User: The target is the F5/8 type C domain-containing protein from a Paenibacillus species, possibly just one domain of it: MNQYRTLKYKTSTNPGSNETVNMPSIETAAWNNMRGKVVSNQTGTLNLQQSDDGTTWDTLTTVSISASTPVKFNEPCCAAYFRVQYVNGAIAATVFRLSIYADPYS

The starting binder is a nanobody: EVQLQESGGGLVQAGGSLRLSCAASGSLSRFLFTGWYRQAPGKQREVVAVITIDGIPDYVDSVKGRFTISRDNAKNTVYLQMNSLKPEDTAVYYCNVQFRANPDRQEWGKGTLVTVSS

Here is the predicted structure of the unmutated complex.
Amino acid sequence: MNQYRTLKYKTSTNPGSNETVNMPSIETAAWNNMRGKVVSNQTGTLNLQQSDDGTTWDTLTTVSISASTPVKFNEPCCAAYFRVQYVNGAIAATVFRLSIYADPYS
Amino acid sequence: EVQLQESGGGLVQAGGSLRLSCAASGSLSRFLFTGWYRQAPGKQREVVAVITIDGIPDYVDSVKGRFTISRDNAKNTVYLQMNSLKPEDTAVYYCNVQFRANPDRQEWGKGTLVTVSS
């Protein structure tokens, strides 16, 4: 049974000053890892979070975002749920793109 | 609990320089962002500069090229080097931190006054 890398979420909604955005939760059961990229024209931080129950979230990886430099991530699935939490810096973004793909087991 | 102690404010002539320091109680690795805000009399507090946990800075346009934010993880201290100061830079400058474990939580220093005379 072959699966392919599957788009799970994307957004271009600009985060505001100091805004914390919790992206939708993604079930990990069928997937080996989550990949994606983020582009923002303002500084921010990307928290890659996982949860066993969908309500208590642990940040396993934090990545800083510099203005107008694309950032990629690849996070092994270690719990039942995955989400991206984006924390924008003090300057509101006017360009923002984020995408999350799930990779199958090989 | 985090304590933030600002220092380095004072009176300076236009065109001069000052270096502000913010010493944190404990490691800076607890913070997603550390930054400097300022509030001039009769005005709202505004962002001046921020720096991420990984050392990536950002600035408001009015200070770009004149101010530099930096951090020293060994001293748990964040700095704001202010060059080419103008009378409009006169304000109380506040150190601010935003926690990694709970990004909605912020802490503020008590502020340090910077006065730039013409």

Where do they meet?

Expert: On a patch of target strands and adjoining loops. Numbering each chain sequentially, Leu32 and Phe33 in the binder's CDR1 lie against target Thr45 and Val87. CDR2 hydrogen-bonds to target Ser64 through Thr52 and Asp54, and to target Thr43 through Asp58. CDR3 reaches target Thr62 and Val87. All structures and binding changes here are computer predictions, not laboratory measurements.

User: Is the I56A mutant likely to gain or lose affinity?

Expert: It is predicted to gain, and becomes the running best. In CDR2, Ile56 rests on target Ser64 and Ser66, while alanine keeps only Ser66. Binder Asp54 gains a backbone hydrogen bond to Ser64, though binder Asp58 loses one to the target's Thr43 side chain. Less hydrophobic bulk may let the loop settle against these polar serines.

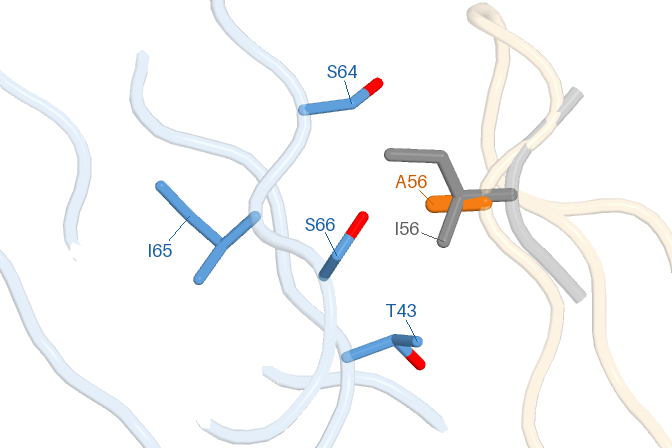
I56A near target Thr43, Ser64 and Ser66, with the old side chain gray, the new one orange and target residues blue. Throughout, dashed lines are the polar contacts of just the one model drawn; the text goes by what most predictions agree on, which may be fewer bonds.

User: If we make T52N, do we lose affinity?

Expert: Yes, predicted affinity falls sharply. Thr52 in CDR2 touches target Thr45 and hydrogen-bonds to target Ser64. With asparagine, no reliable binding mode emerges, so the cause is unclear. The running best keeps threonine.

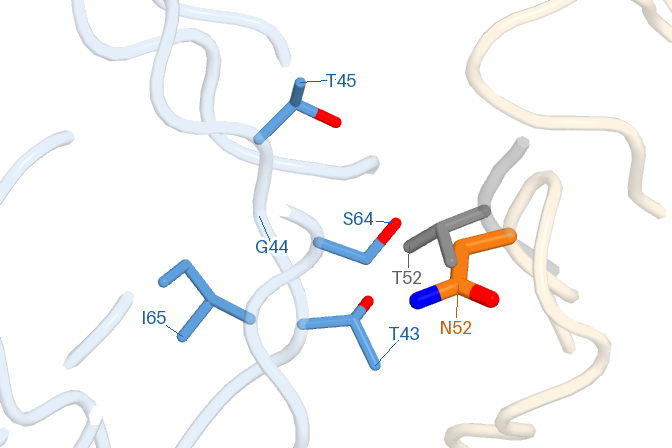
T52N beside target Gly44, Thr45 and Ser64.

User: Suppose the running best acquires I53F. Which way would binding move?

Expert: Upward, by prediction, and Phe53 is carried forward. Ile53 in CDR2 only grazes the target, whereas the ring spreads over its Thr45, Thr62, Val63 and Ser64. Covering these small strand residues apparently outweighs the contacts that binder Asp54 loses with Ser64.

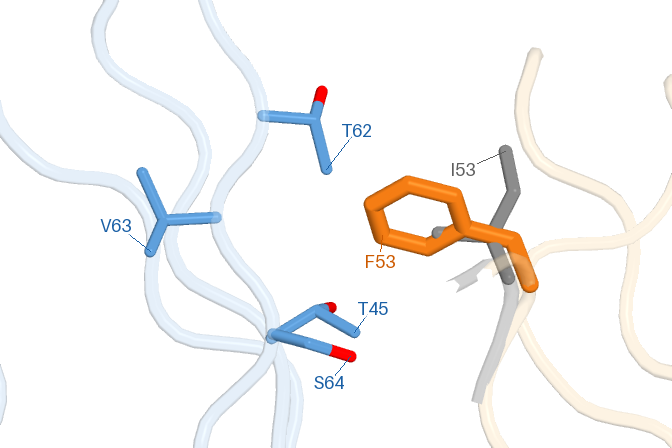
I53F with target Thr45, Thr62, Val63 and Ser64.

User: How does L32R+V50Y+P57R alter the interaction?

Expert: Its predicted strength is about the same, so the running best stays. The binder docks differently, however. Where Leu32 lies on target Thr45 and Val87, arginine forms a salt bridge with target Glu19 and hydrogen-bonds to the target backbone at Thr13 and Asn14. In CDR2, Val50 and Pro57 hardly engage; Tyr50 reaches target Tyr9 and Lys10, and Arg57 finds no lasting partner. This says little about the original site.

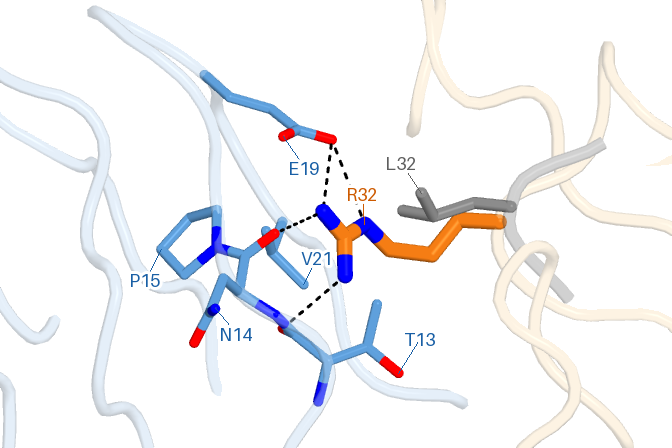
L32R near target Thr13, Asn14 and Glu19, with the old binder laid onto the new pose.

User: Does P103L affect how the binder binds?

Expert: It seems to: predicted binding improves, giving a new running best. Pro103 in CDR3 touches target Val87, and leucine extends to target Thr20 as well, plausibly burying more nonpolar surface. The backbone of binder Pro57 also gains a hydrogen bond to target Thr43.

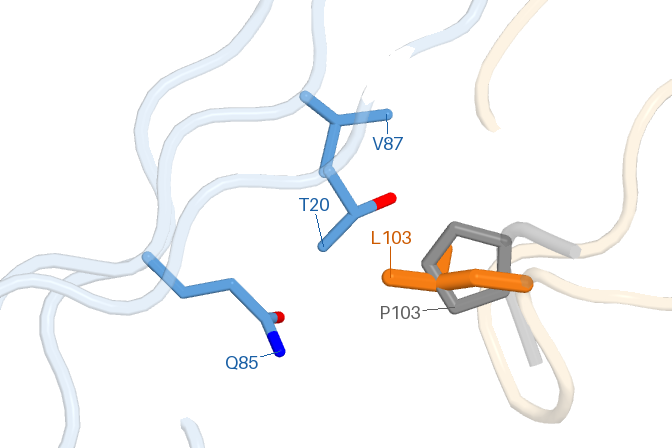
P103L with target Thr20, Gln85 and Val87.

User: Assess whether L32F+F33L+Y59L gains or loses affinity.

Expert: It is expected to lose a great deal, and is dropped. Binder Leu32 and Phe33 normally cover target Thr45 and Val87, with the ring also reaching Gly44, Asn88 and Gly89, while binder Tyr59 just brushes target Ile91. The mutant has no dependable pose. A disturbed CDR1 fit is plausible, but no single substitution can be blamed.

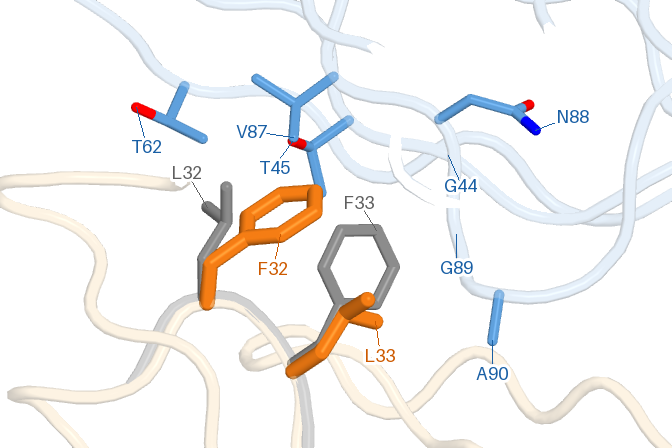
F33L and L32F near target Thr45, Val87 and Gly89, with the mutant laid onto the earlier pose.

User: If we make V50Y alone, do we lose affinity?

Expert: Yes, the predicted loss is large, and valine stays. Val50 scarcely reaches target Ala90. Tyrosine lies against target Thr43, Gly89, Ala90 and Ile91 and hydrogen-bonds to the Thr43 and Ala90 backbones. But binder Val47 and Asp58 both lose Ile91, and Asp58 also loses target Gln42. In this setting, the ring may displace its neighbours.

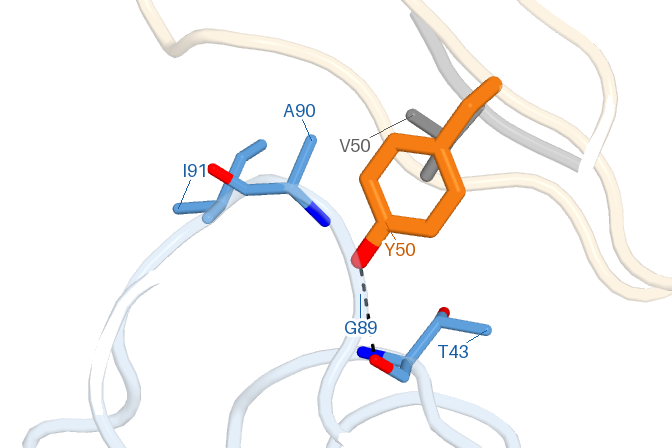
V50Y among target Thr43, Gly89, Ala90 and Ile91.

User: Were the running best to acquire L32A+F53W+D54S, where would binding go?

Expert: Steeply downward in the prediction, so none is kept. The substitutions shrink Leu32 over target Thr45 and Val87, enlarge Phe53 over target Thr45 and Thr62, and replace Asp54, which hydrogen-bonds to target Ser64. No trustworthy complex results, and their effects cannot be separated.

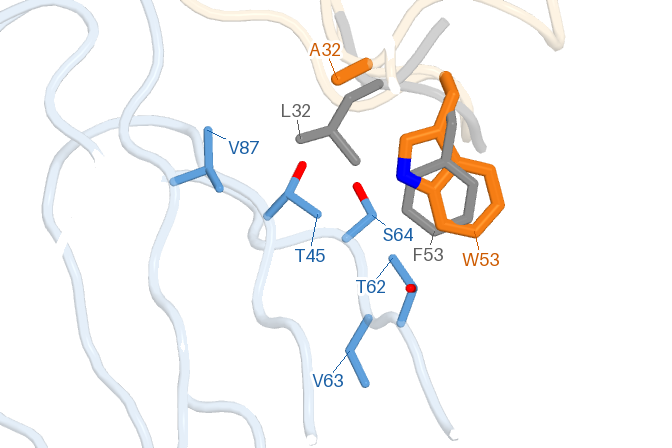
F53W and L32A near target Thr45, Thr62 and Val87.

User: State how F53I+D58E+L103P alters the interaction.

Expert: It is predicted to be greatly diminished, and the running best stands. Binder positions 53 and 103 revert to their sparser starting contacts, although Asp54 recovers its hold on target Ser64. Glu58 trades aspartate's hydrogen bond to the target's Thr43 backbone for one to Ala90, and binder Val47 and Val60 lose target Ile91. Undoing two earlier gains probably contributes.

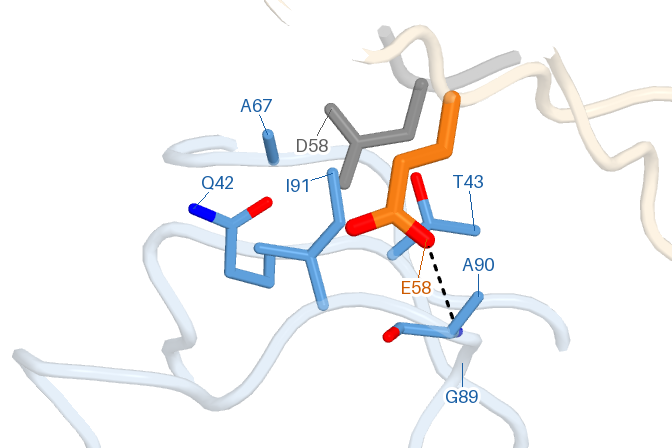
D58E near target Gln42, Thr43, Ala90 and Ile91.

User: Tell me whether T52N affects binding on the present running best.

Expert: It doesn't appear to: predicted binding is about level, and Thr52 stays. Asparagine keeps the hydrogen bond to target Ser64, gives up contact with target Thr45 and adds a bond to the target's Gly44 backbone, seemingly an even trade. The binder now carries Phe53 and Leu103, which may steady it enough to tolerate a previously damaging substitution.

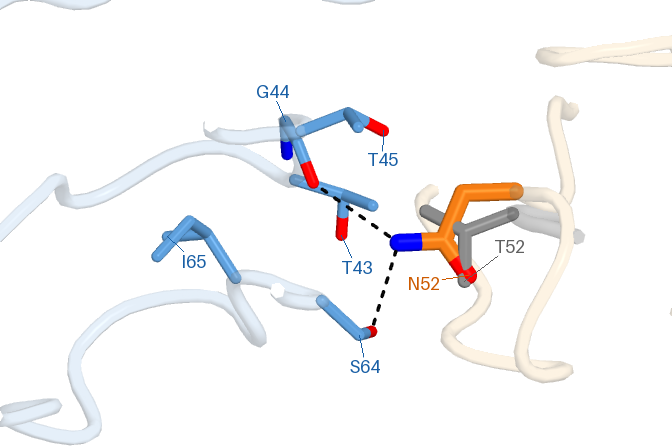
T52N with target Thr43, Gly44, Thr45 and Ser64.

User: Is R100Y likely to gain or lose affinity?

Expert: It is predicted to lose heavily, so arginine remains. Arg100 in CDR3 only skims target Thr62 in the running best, yet tyrosine leaves the docking unresolved. So slight a contact doesn't explain the drop.

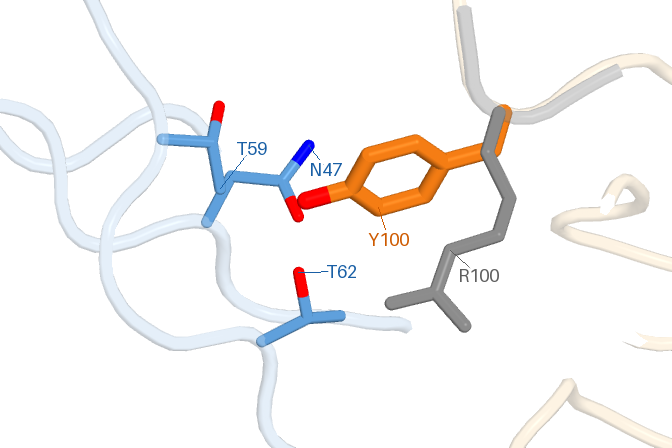
R100Y near target Asn47, Thr59 and Thr62, with the mutant laid onto the earlier pose.

User: If we make Q98K, do we lose affinity?

Expert: No, predicted affinity roughly holds, and the running best is unchanged. Gln98 in CDR3 hardly meets target Val87, while lysine's long side chain hydrogen-bonds to the target's Asn18 backbone. That may be offset by binder Thr52 and Leu103 losing their packing against target Ser64 and Thr20, respectively.

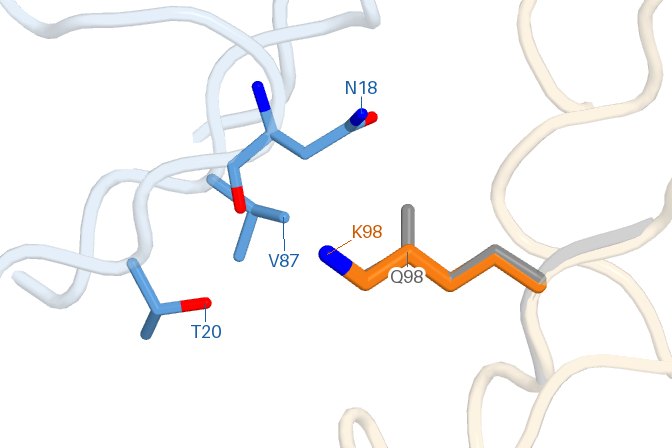
Q98K with target Asn18, Thr20 and Val87.

User: Suppose the running best acquires F53Q. Which direction does binding move?

Expert: Most likely far downward, in the model, so Phe53 stays. Its ring sits on target Thr45 and Thr62, and glutamine yields no convincing pose. With isoleucine also poorer here, this suggests the patch prefers a broad, flat nonpolar face.

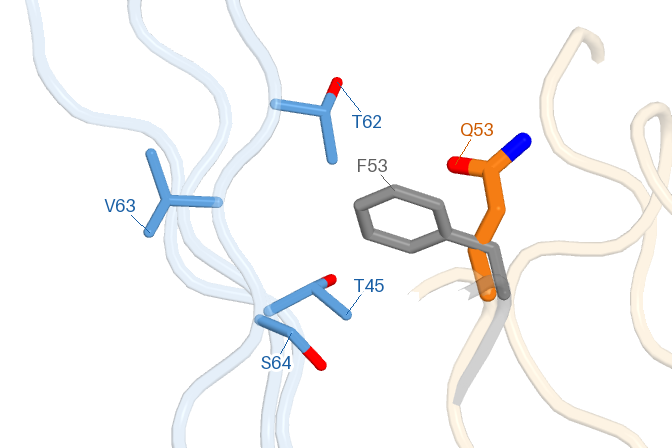
F53Q over target Thr45, Thr62 and Ser64, with the mutant laid onto the earlier pose.

User: How does D58E by itself alter the interaction?

Expert: The modelled interaction is much weaker, and Asp58 is retained. Glutamate still touches target Gln42, Thr43 and Ile91, but the hydrogen bond to the Thr43 backbone disappears, and binder Val60 loses Ile91. The charge is identical, so the extra methylene probably spoils the geometry.

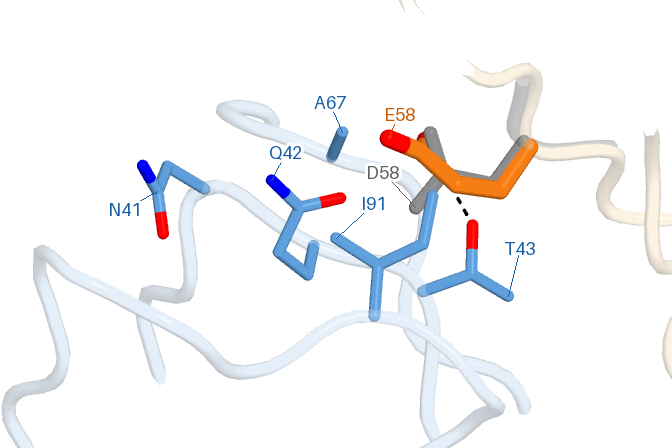
D58E beside target Gln42, Thr43 and Ile91.

User: Does V50Y+T52N+Q98K affect binding?

Expert: It seems to: predicted binding improves, and this becomes the running best. Tyr50 replaces valine's marginal contact by covering target Thr43, Gly89, Ala90 and Ile91 and hydrogen-bonding to the Thr43 backbone. Asn52 bonds to target Gly44 and Ser64. Lys98 merely grazes target Asn18, and binder Leu103 loses its contacts.

None of the three is predicted to help alone. This time binder Val47 and Asp58 keep their contacts, so Asn52 may help accommodate the neighbouring ring, though its role is not separated from that of Lys98.

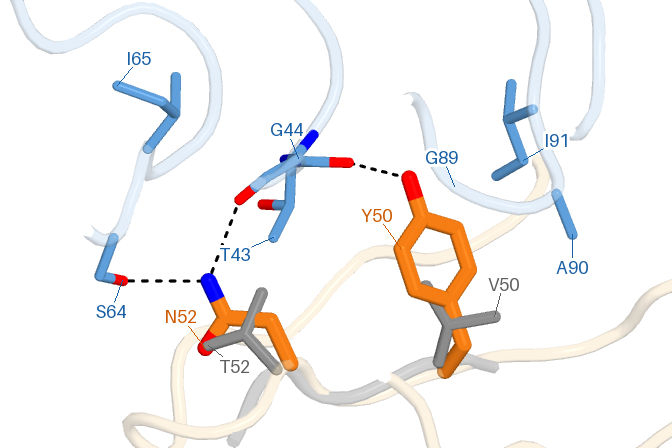
T52N and V50Y with target Thr43, Gly44, Ser64 and Ala90.

User: Assess whether Y50F gains or loses affinity.

Expert: Likely neither; predicted affinity holds, and Tyr50 stays. Phenylalanine covers the same target residues without the hydrogen bond to the Thr43 backbone, so the hydroxyl looks dispensable.

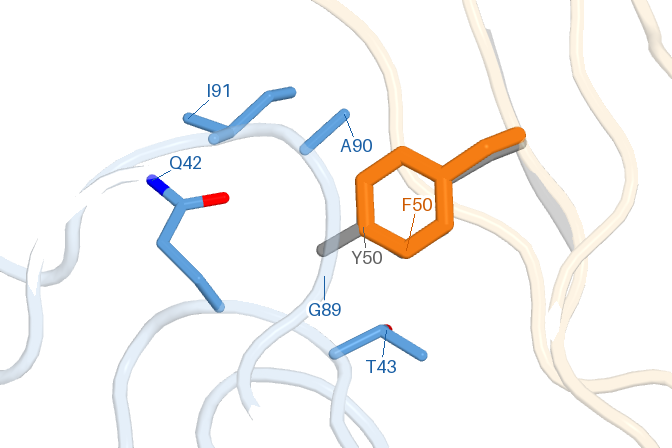
Y50F among target Thr43, Gly89, Ala90 and Ile91.

User: If we make Y50V, do we lose affinity?

Expert: Yes, predicted affinity falls a long way, so tyrosine is kept. Valine is too short to do more than brush target Thr43 and Ala90, and binder Leu103 regaining target Val87 does not compensate. Alongside Asn52 and Lys98, the ring appears important, although it is harmful when added without them.

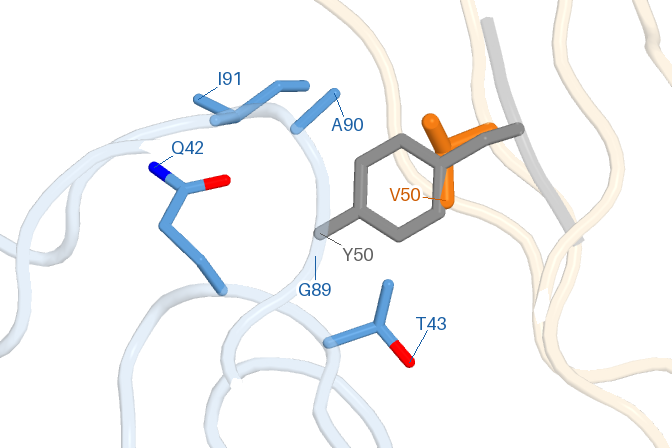
Y50V near target Thr43, Gly89, Ala90 and Ile91.

User: If the running best acquires N52Y, which way would binding move?

Expert: Sharply downward, by prediction, and Asn52 stays. Asparagine fits against target Thr43 while bonding to the target's Gly44 backbone and Ser64. With tyrosine, the binder cannot be placed with confidence, perhaps because the ring is too large for that space.

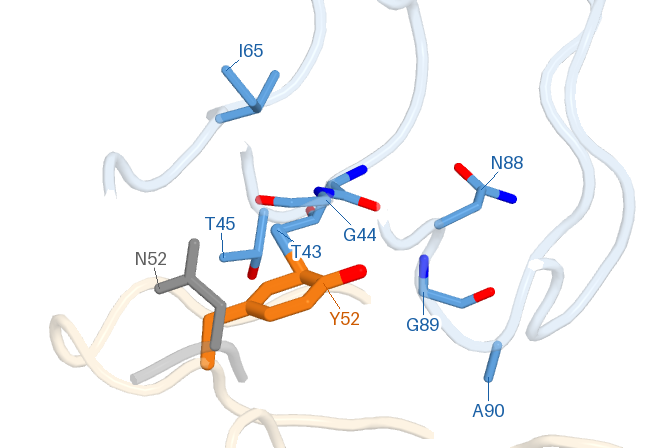
N52Y near target Thr43, Gly44 and Thr45.

User: Which design comes out best overall?

Expert: The one carrying V50Y+T52N+I53F+I56A+Q98K+P103L, which has a confidently modelled interface and is predicted to bind far better than the starting nanobody: EVQLQESGGGLVQAGGSLRLSCAASGSLSRFLFTGWYRQAPGKQREVVAYINFDGAPDYVDSVKGRFTISRDNAKNTVYLQMNSLKPEDTAVYYCNVKFRANLDRQEWGKGTLVTVSS

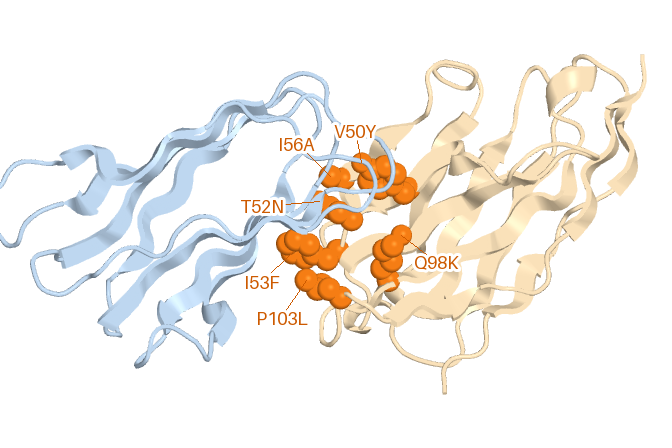
The final complex, with the target pale blue, the binder pale orange and side chains that differ from the start as orange spheres.

User: What does this target want from a binder?

Expert: The predictions favor an interface carried mainly by CDR2. They favor phenylalanine at binder position 53, across the target's Thr45 and Thr62 to Ser64, and tyrosine or phenylalanine at 50, against target Thr43 and Gly89 to Ile91, provided Asn52 and Lys98 accompany it. Position 52 suits a compact polar side chain that bonds to target Ser64, 56 suits small alanine, and 58 suits aspartate, which reaches the target's Thr43 backbone.

Around this core, binder Leu32 and Phe33 cover target Val87, and framework Val47 and Val60 meet target Ile91, though none is varied alone. Leucine at binder 103 helps when introduced but has no steady contact in the final complex.

The predictions argue against tyrosine at binder 52 or 100, glutamine at 53 and glutamate at 58. They also favor judging positions 50 and 52 in context, since the same side chain fares differently as the rest of the binder changes.